This site in a putative amidase domain-containing protein from bacteria poses a mixed chemical problem. It is mostly loop, with exposed backbone and aromatic side chains lying among charges of both signs, so a partner has to cover nonpolar surface while satisfying the polar groups around it. Everything said here about structures and binding outcomes is computed, not measured.

Target sequence: MAYNRGDAVLYAEKWWNGRNPAYPSFEVDCTNFISQCLRAGGWSMTGYPNRSKGWWVRTNSWSFSWSVAHSLKWYLESSGRAQQVSKASALKQGDVICYDFEGDGRINHTTIVTAMRSGVPLVNAHTSDSRMRNWEYTDSSAYTPEIKYYFYAIT

Starting design, a 68-residue minibinder: RDISAEEALRIALRAFLARYKAPDGDYTAEVADSASSNGVLVFFTVYKNGRLIVFIYELFSPNDVRLR

Backbone model:
């Protein structure tokens, strides 16, 4: 089943500054938003009802990988549904970036690429709501020089 | 991980209430382990502006509490 990058990006453009009532809401919503984009791109849910396995959401329950950035990164690496690439310029629209702002091995943010300009990904995200933002996040109050980025080509 | 579910809940609840001052009976809490061998996750569900909103706290130790 092929990932539809156009549908993922259209979803990310529609909902970057809103919350889709068809899904649960989170105070820190970054991973839930990316998961919604991946779902819009055609990702099928797996692992229900085990919260520690797969990737899924229901009205009042969800896998950790759906809502927690660190768990989504683990899923991206272990599921066969993404390939890690070594540089931002290798990404395309619909690909995902995970962020370790403090460089301590714990992922705390994730974004979706909605445009590429001269090899530079621009991303949409929740918390803070962002559209067409430079992927590096150097203007974020959470940014530190120890930041680590992880780039995932969705396959 | 060196933190019990009971201790994680207590610490996370303090952080949650300091941030949001939720009225009695307006929230529920749940403690869960992470599949990725992370610390303990604590979920609070509150009613806010006509919707249920979930807060996720991640705890690796008593001194490392993060809103996720």
């Amino acid at each position: 089943m092929a990932y539809n990058r156009g549908d993922a990006v259209l979803y990310a453009e529609k909902w970057w500054n809103g919350r889709n009532p068809a899904y649960p809401s989170f105070e820190v919503d970054c991973t839930n938003f990316i998961s919604q984009c991946l779902r819009a791109g055609g990702w099928s849910m797996t692992g229900y009802p085990n919260r520690s396995k797969g990737w899924w959401v229901r009205t009042n329950s969800w896998s950790f990988s759906w809502s927690v950035a660190h768990s989504l990164k683990w899923y991206l690496e272990s599921s066969g549904r993404a390939q890690q690439v070594s540089k931002a310029s290798a990404l395309k629209q619909g690909d995902v970036i995970c962020y370790d702002f403090e460089g301590d091995g714990r992922i705390n943010h994730t974004t979706i690429v909605t445009a590429m300009r001269s090899g530079v990904p621009l991303v949409n995200a929740h918390t803070s709501d962002s559209r067409m933002r430079n992927w590096e996040y150097t203007d974020s109050s959470a940014y530190t020089p120890e930041i680590k980025y992880y780039f995932y080509a969705i396959t | 991980r060196d933190i019990s579910a009971e201790e994680a809940l207590r610490i996370a609840l303090r952080a949650f209430l300091a941030r949001y001052k939720a009225p009695d009976g307006d929230y529920t809490a749940e403690v869960a382990d992470s599949a990725s061998s992370n610390g303990v996750l604590v979920f609070f569900t509150v009613y806010k502006n006509g919707r249920l909103i979930v807060f996720i706290y991640e705890l690796f130790s008593p001194n490392d509490v993060r809103l996720r």

The binder lays its third strand along target residues S25 to E27, with its other strands reaching toward target F64 on one side and R106 on the other. Each step makes one or two replacements in the template, the best design so far, and is compared with it.

## Step 1: binder position 67

Variant L67→N is predicted to be a severely compromised binder. L67, on the fourth strand, rests against target V28, whereas the variant has no reliable docked pose. A polar amide is probably a poor substitute for leucine against valine's methyl groups.

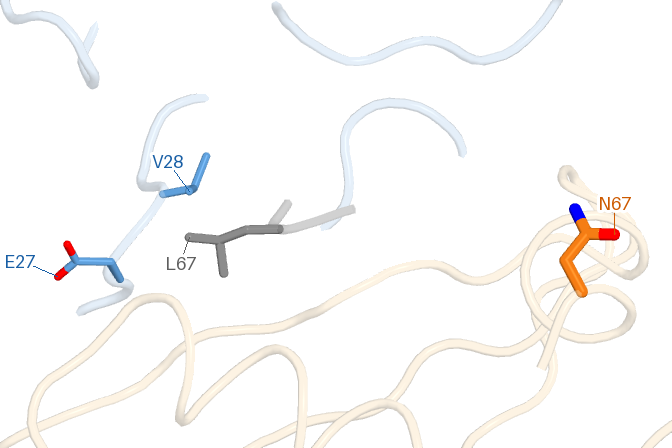
L67→N near target E27 and V28, with the old side chain in gray, the new in orange and target residues in blue. In every panel, a dashed line is a polar contact in that particular model; the text goes by what most predictions agree on, which may be fewer bonds.

## Step 2: binder positions 55 and 66

For F55→I with R66→Y, the predicted verdict is strongly destabilizing for binding. In the template, F55 lies against target E27, while R66 forms a salt bridge with target D104 and packs on R106 despite their like charges. The variant cannot be placed with confidence. Losing an aromatic face or a charge could each matter, and this step cannot separate them.

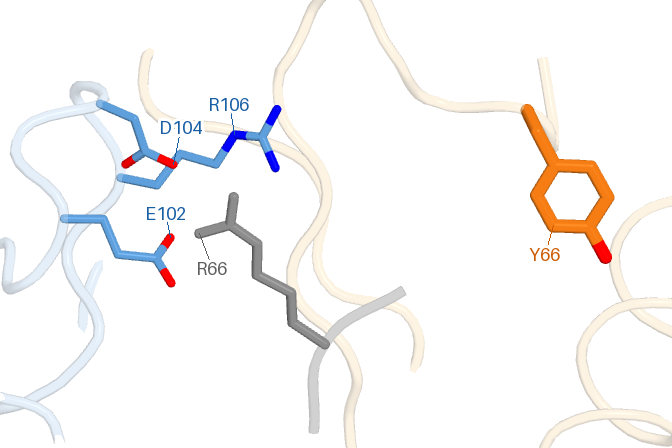
R66→Y beside target E102, D104 and R106.

## Step 3: binder position 54

All told, the V54→I variant is expected to bind far more weakly. V54, on the third strand, makes backbone hydrogen bonds with target S25 and E27 and packs on F26 and W62. Isoleucine adds just one carbon, yet no dependable pose remains. I infer that the paired backbones leave little room for a larger side chain.

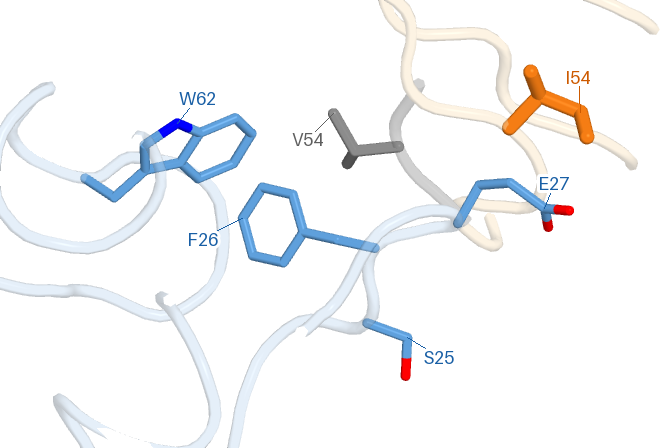
V54→I among target S25, F26, E27 and W62.

## Step 4: binder position 41

With L41→D in place, the binder falls far below the template in the predictions. L41, on the second strand, packs on target F64, and the aspartate variant finds no convincing pose. Covering that ring with a carboxylate would probably cost hydration and return little.

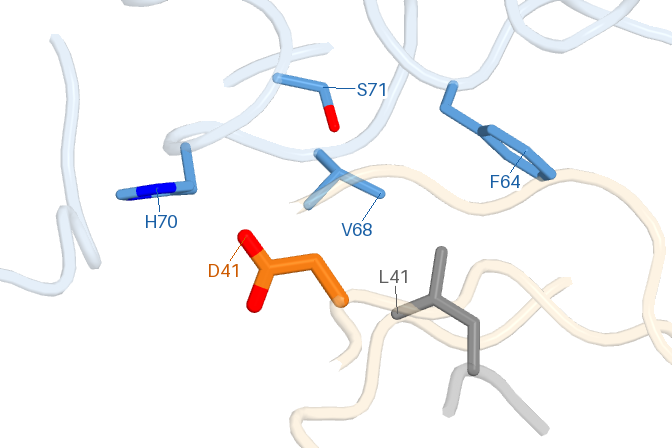
L41→D facing target F64, V68, H70 and S71.

## Step 5: binder position 66

Variant R66→K behaves in the model as a badly weakened binder, with no trustworthy pose. Lysine keeps the charge, so charge alone seems insufficient. Arginine's flat guanidinium may be what lets it both pair with target D104 and lie against R106.

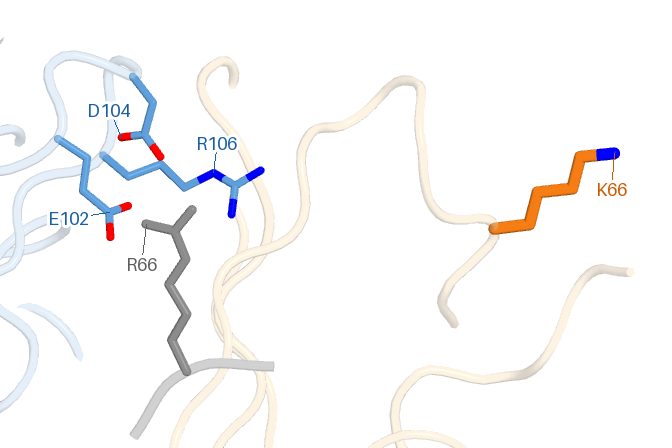
R66→K beside target E102, D104 and R106.

## Step 6: binder position 68

R68→N is computed to be highly destabilizing for binding. The binder's terminal arginine only grazes target V28, R106, I107 and N108, yet with asparagine the docking becomes uncertain. Such light contacts do not explain so large a loss.

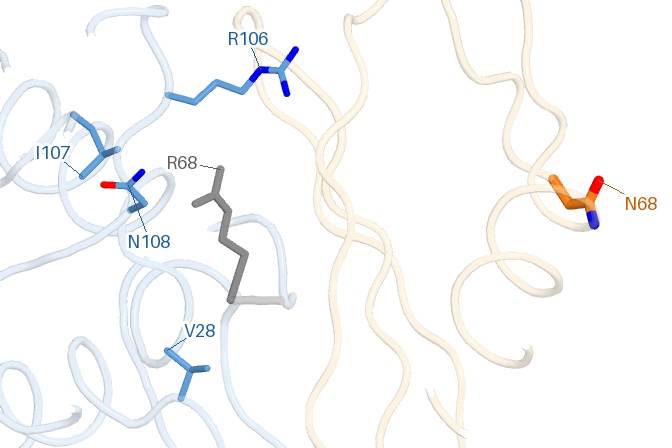
R68→N near target V28, R106, I107 and N108.

## Step 7: binder positions 35 and 53

Taken together, A35→E and I53→V give a variant predicted to bind more strongly. In a binder loop, A35 brushes target S52, while E35 makes no persistent contact. On the third strand, V53 keeps isoleucine's packing on target F26 and E27 and adds S25. The smaller side chain may seat the strand more snugly, but neither replacement is tested alone. Both enter the template.

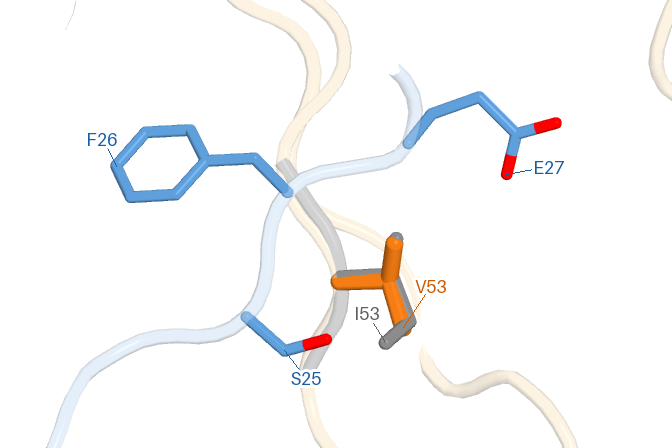
I53→V against target S25, F26 and E27.

## Step 8: binder position 56

With I56→R in place, the modelled binder greatly underperforms the template. I56 extends from the third strand onto target F26 and V68, while the arginine variant has no well-defined pose. A long, charged side chain is probably ill suited to this nonpolar patch.

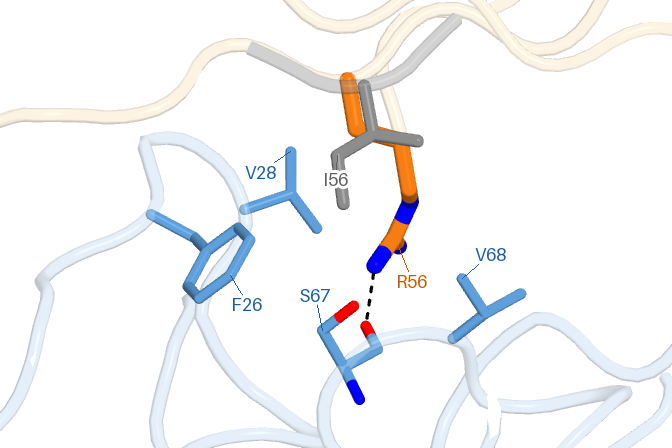
I56→R among target F26, V28, S67 and V68.

## Step 9: binder position 54

Variant V54→H is predicted to be a much poorer binder. Valine's backbone pairing and its packing on target F26 and W62 give way to an unresolved pose. Both isoleucine and histidine are larger than valine, which supports a limit on size here.

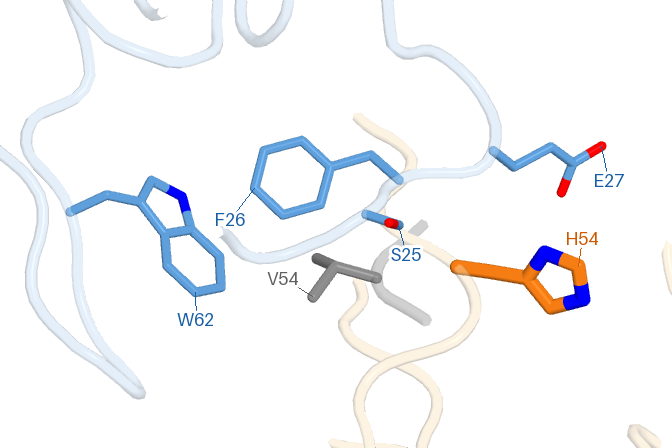
V54→H among target S25, F26, E27 and W62.

## Step 10: binder position 68

The computed verdict on R68→V is stabilizing for binding. By now R68 packs on target N108, and valine trades this for glancing contacts with target V28 and V68. Elsewhere, binder E58 gains a salt bridge with target R106, while binder R66 loses one with target E102. Given the asparagine result, simply removing the charge is not enough; nonpolar character seems to help. The template takes on the valine.

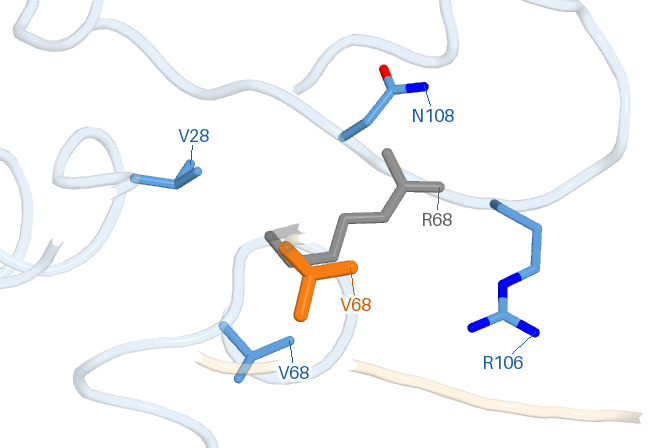
R68→V near target V28, V68, R106 and N108.

## Step 11: binder position 48

Overall, the K48→S variant is expected to bind more weakly. K48, on the second strand, forms a salt bridge with target E27, whereas the short, neutral serine holds no lasting contact. Binder S34 picks up packing on target F64, apparently too little to pay for the lost ion pair.

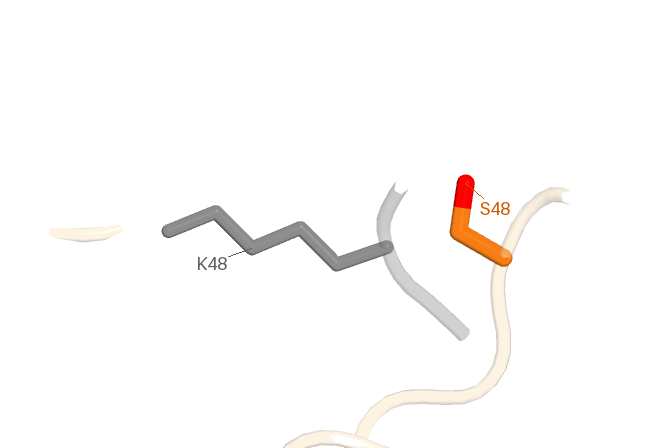
K48→S, with no target residue near enough to be drawn.

## Step 12: binder positions 33 and 41

With D33→N and L41→D in place, predicted binding drops far below the template's. Loop residue D33 only skims target F64, L41 packs on it, and the variant has no credible pose. L41→D was very damaging alone and could account for this, so we learn little about D33→N.

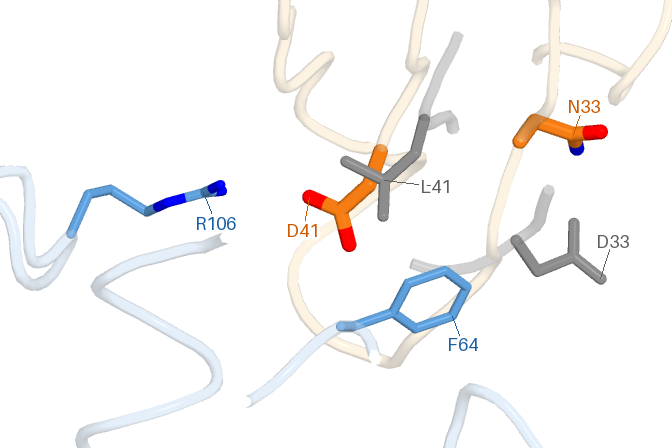
L41→D and D33→N, with target F64 and R106.

## Step 13: binder position 35

Variant E35→Q is modelled as roughly equivalent to the template. In the current pose, E35 packs on target S52, and glutamine does the same. The negative charge therefore looks dispensable, though the template keeps E35.

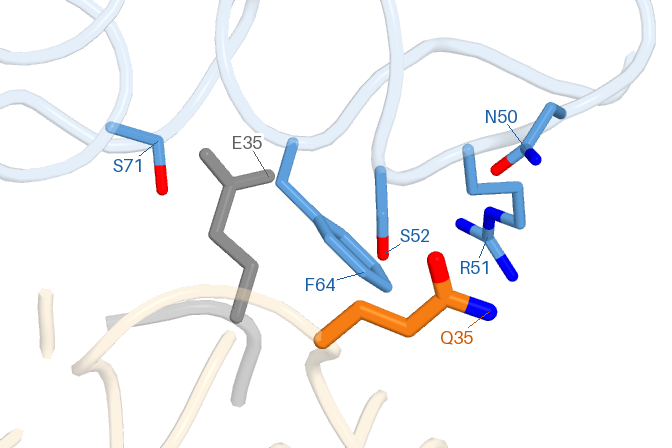
E35→Q near target N50, R51, S52, F64 and S71.

## Step 14: binder position 32

A32→H comes out as stabilizing for binding in the predictions. On the first strand, A32 packs only on target F64, while histidine reaches both F64 and target R51. Binder N38 also gains a hydrogen bond to target S71. A flat, polar ring plausibly suits a spot between an aromatic and an arginine, and H32 joins the template.

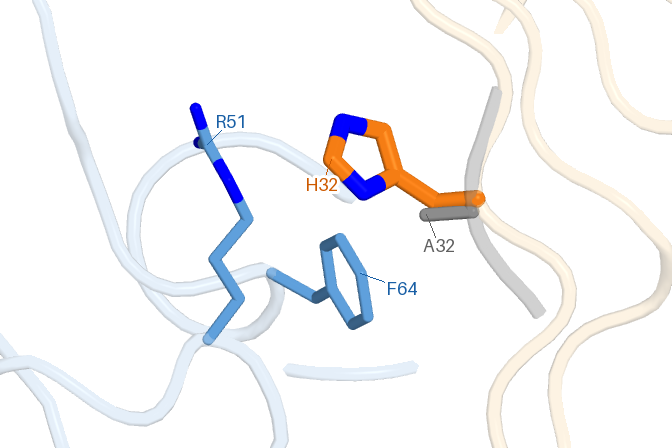
A32→H with target R51 and F64.

## Step 15: binder position 55

On balance, the F55→Y variant is predicted to bind about as well as the template. Either ring packs on target E27, so the hydroxyl seems tolerated. A new hydrogen bond from binder R51 to the backbone of target N20 brings no clear gain, and F55 stays.

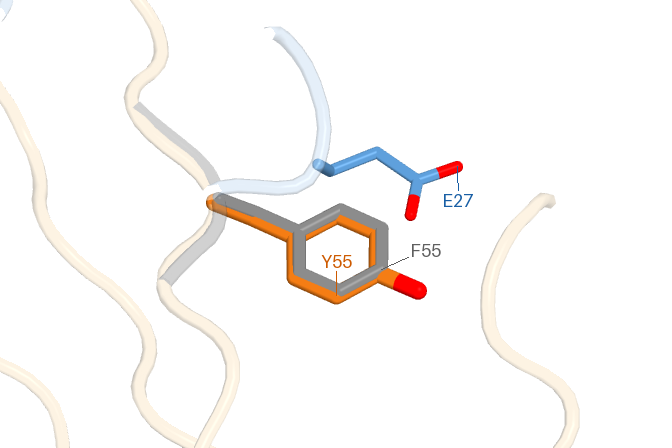
F55→Y against target E27.

## Step 16: binder position 34

With S34→D in place, the binder about matches the template in computed binding. Serine and aspartate alike make only marginal contact with target S52 and F64. This loop position probably stays exposed enough to accept a charge, and S34 is retained.

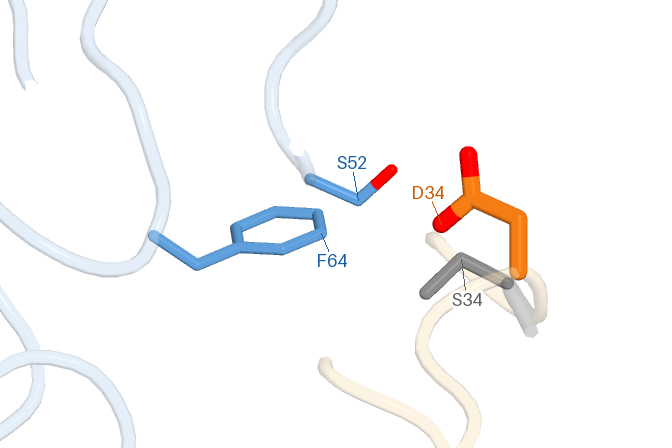
S34→D near target S52 and F64.

## Step 17: binder position 41

Variant L41→H is predicted to be a heavily impaired binder. Leucine's packing on target F64 is replaced by no assured pose at all. Histidine is usually neutral, so charge is unlikely to be the whole problem with aspartate; the position seems to need leucine's nonpolar shape.

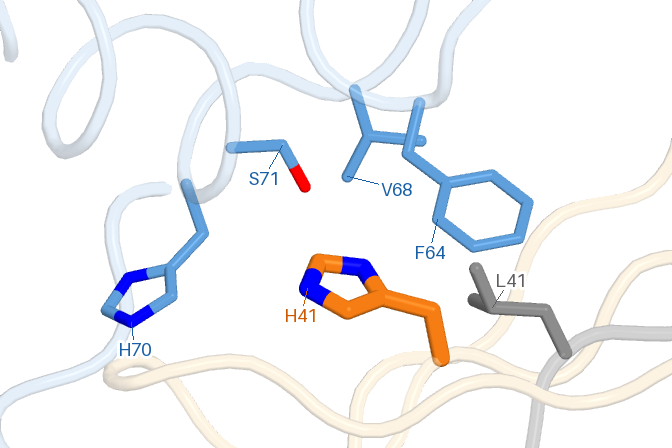
L41→H facing target F64, V68, H70 and S71.

## Step 18: binder position 56

For I56→V, the predicted verdict is destabilizing for binding. Isoleucine touches both target F26 and V68, but valine, one carbon shorter, keeps only F26. Together with the arginine result, this suggests a need for both reach and nonpolar character.

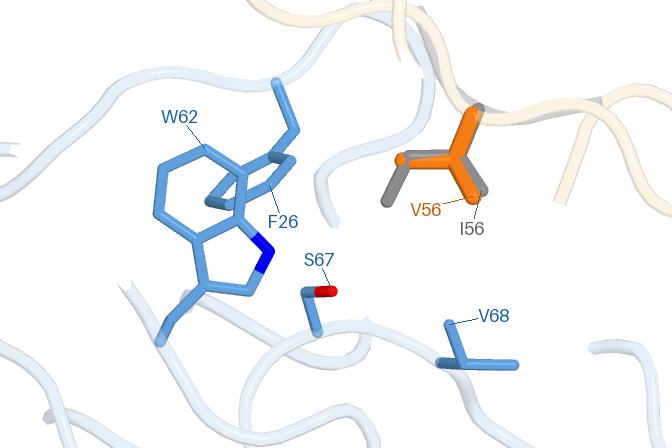
I56→V among target F26, W62, S67 and V68.

## What the target wants

The best design is the template from step 14, carrying A32→H, A35→E, I53→V and R68→V. It is predicted to bind far better than the starting design, with a confidently modelled interface.

Final design: RDISAEEALRIALRAFLARYKAPDGDYTAEVHDSESSNGVLVFFTVYKNGRLVVFIYELFSPNDVRLV

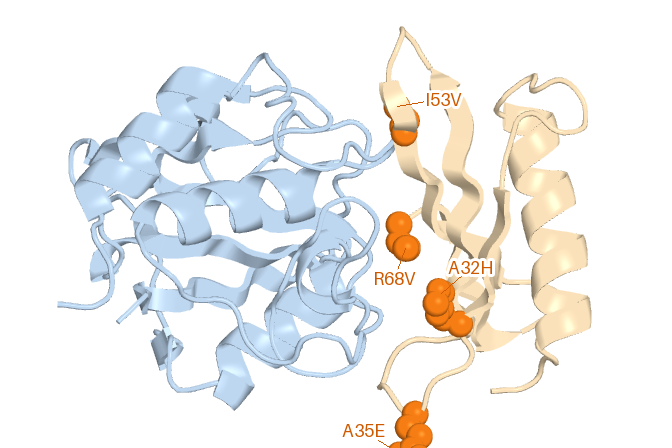
The final complex, with the target in pale blue, the binder in pale orange and the side chains changed from the start as orange spheres.

The predictions favor a binder strand paired with the backbone of target S25 and E27, supported by closely fitted nonpolar side chains. On the binder, that means V54 against target F26 and W62, I56 spanning F26 and V68, L41 on F64, and L67 on V28. Extra bulk at 54, a shorter side chain at 56, and polar residues at 41, 56 or 67 are best avoided.

Around this core, they favor binder K48 for pairing with target E27, and arginine over lysine at binder 66, beside target E102, D104 and R106. Binder R19, E30, E58 and D64 add salt bridges but are never varied.

At the edges, the models prefer histidine at binder 32, against target R51 and F64, and valine over arginine or asparagine at binder 68. Binder V53 and E35 are favored as a pair, while positions 34, 35 and 55 each tolerate the modest polar replacement tried there alone.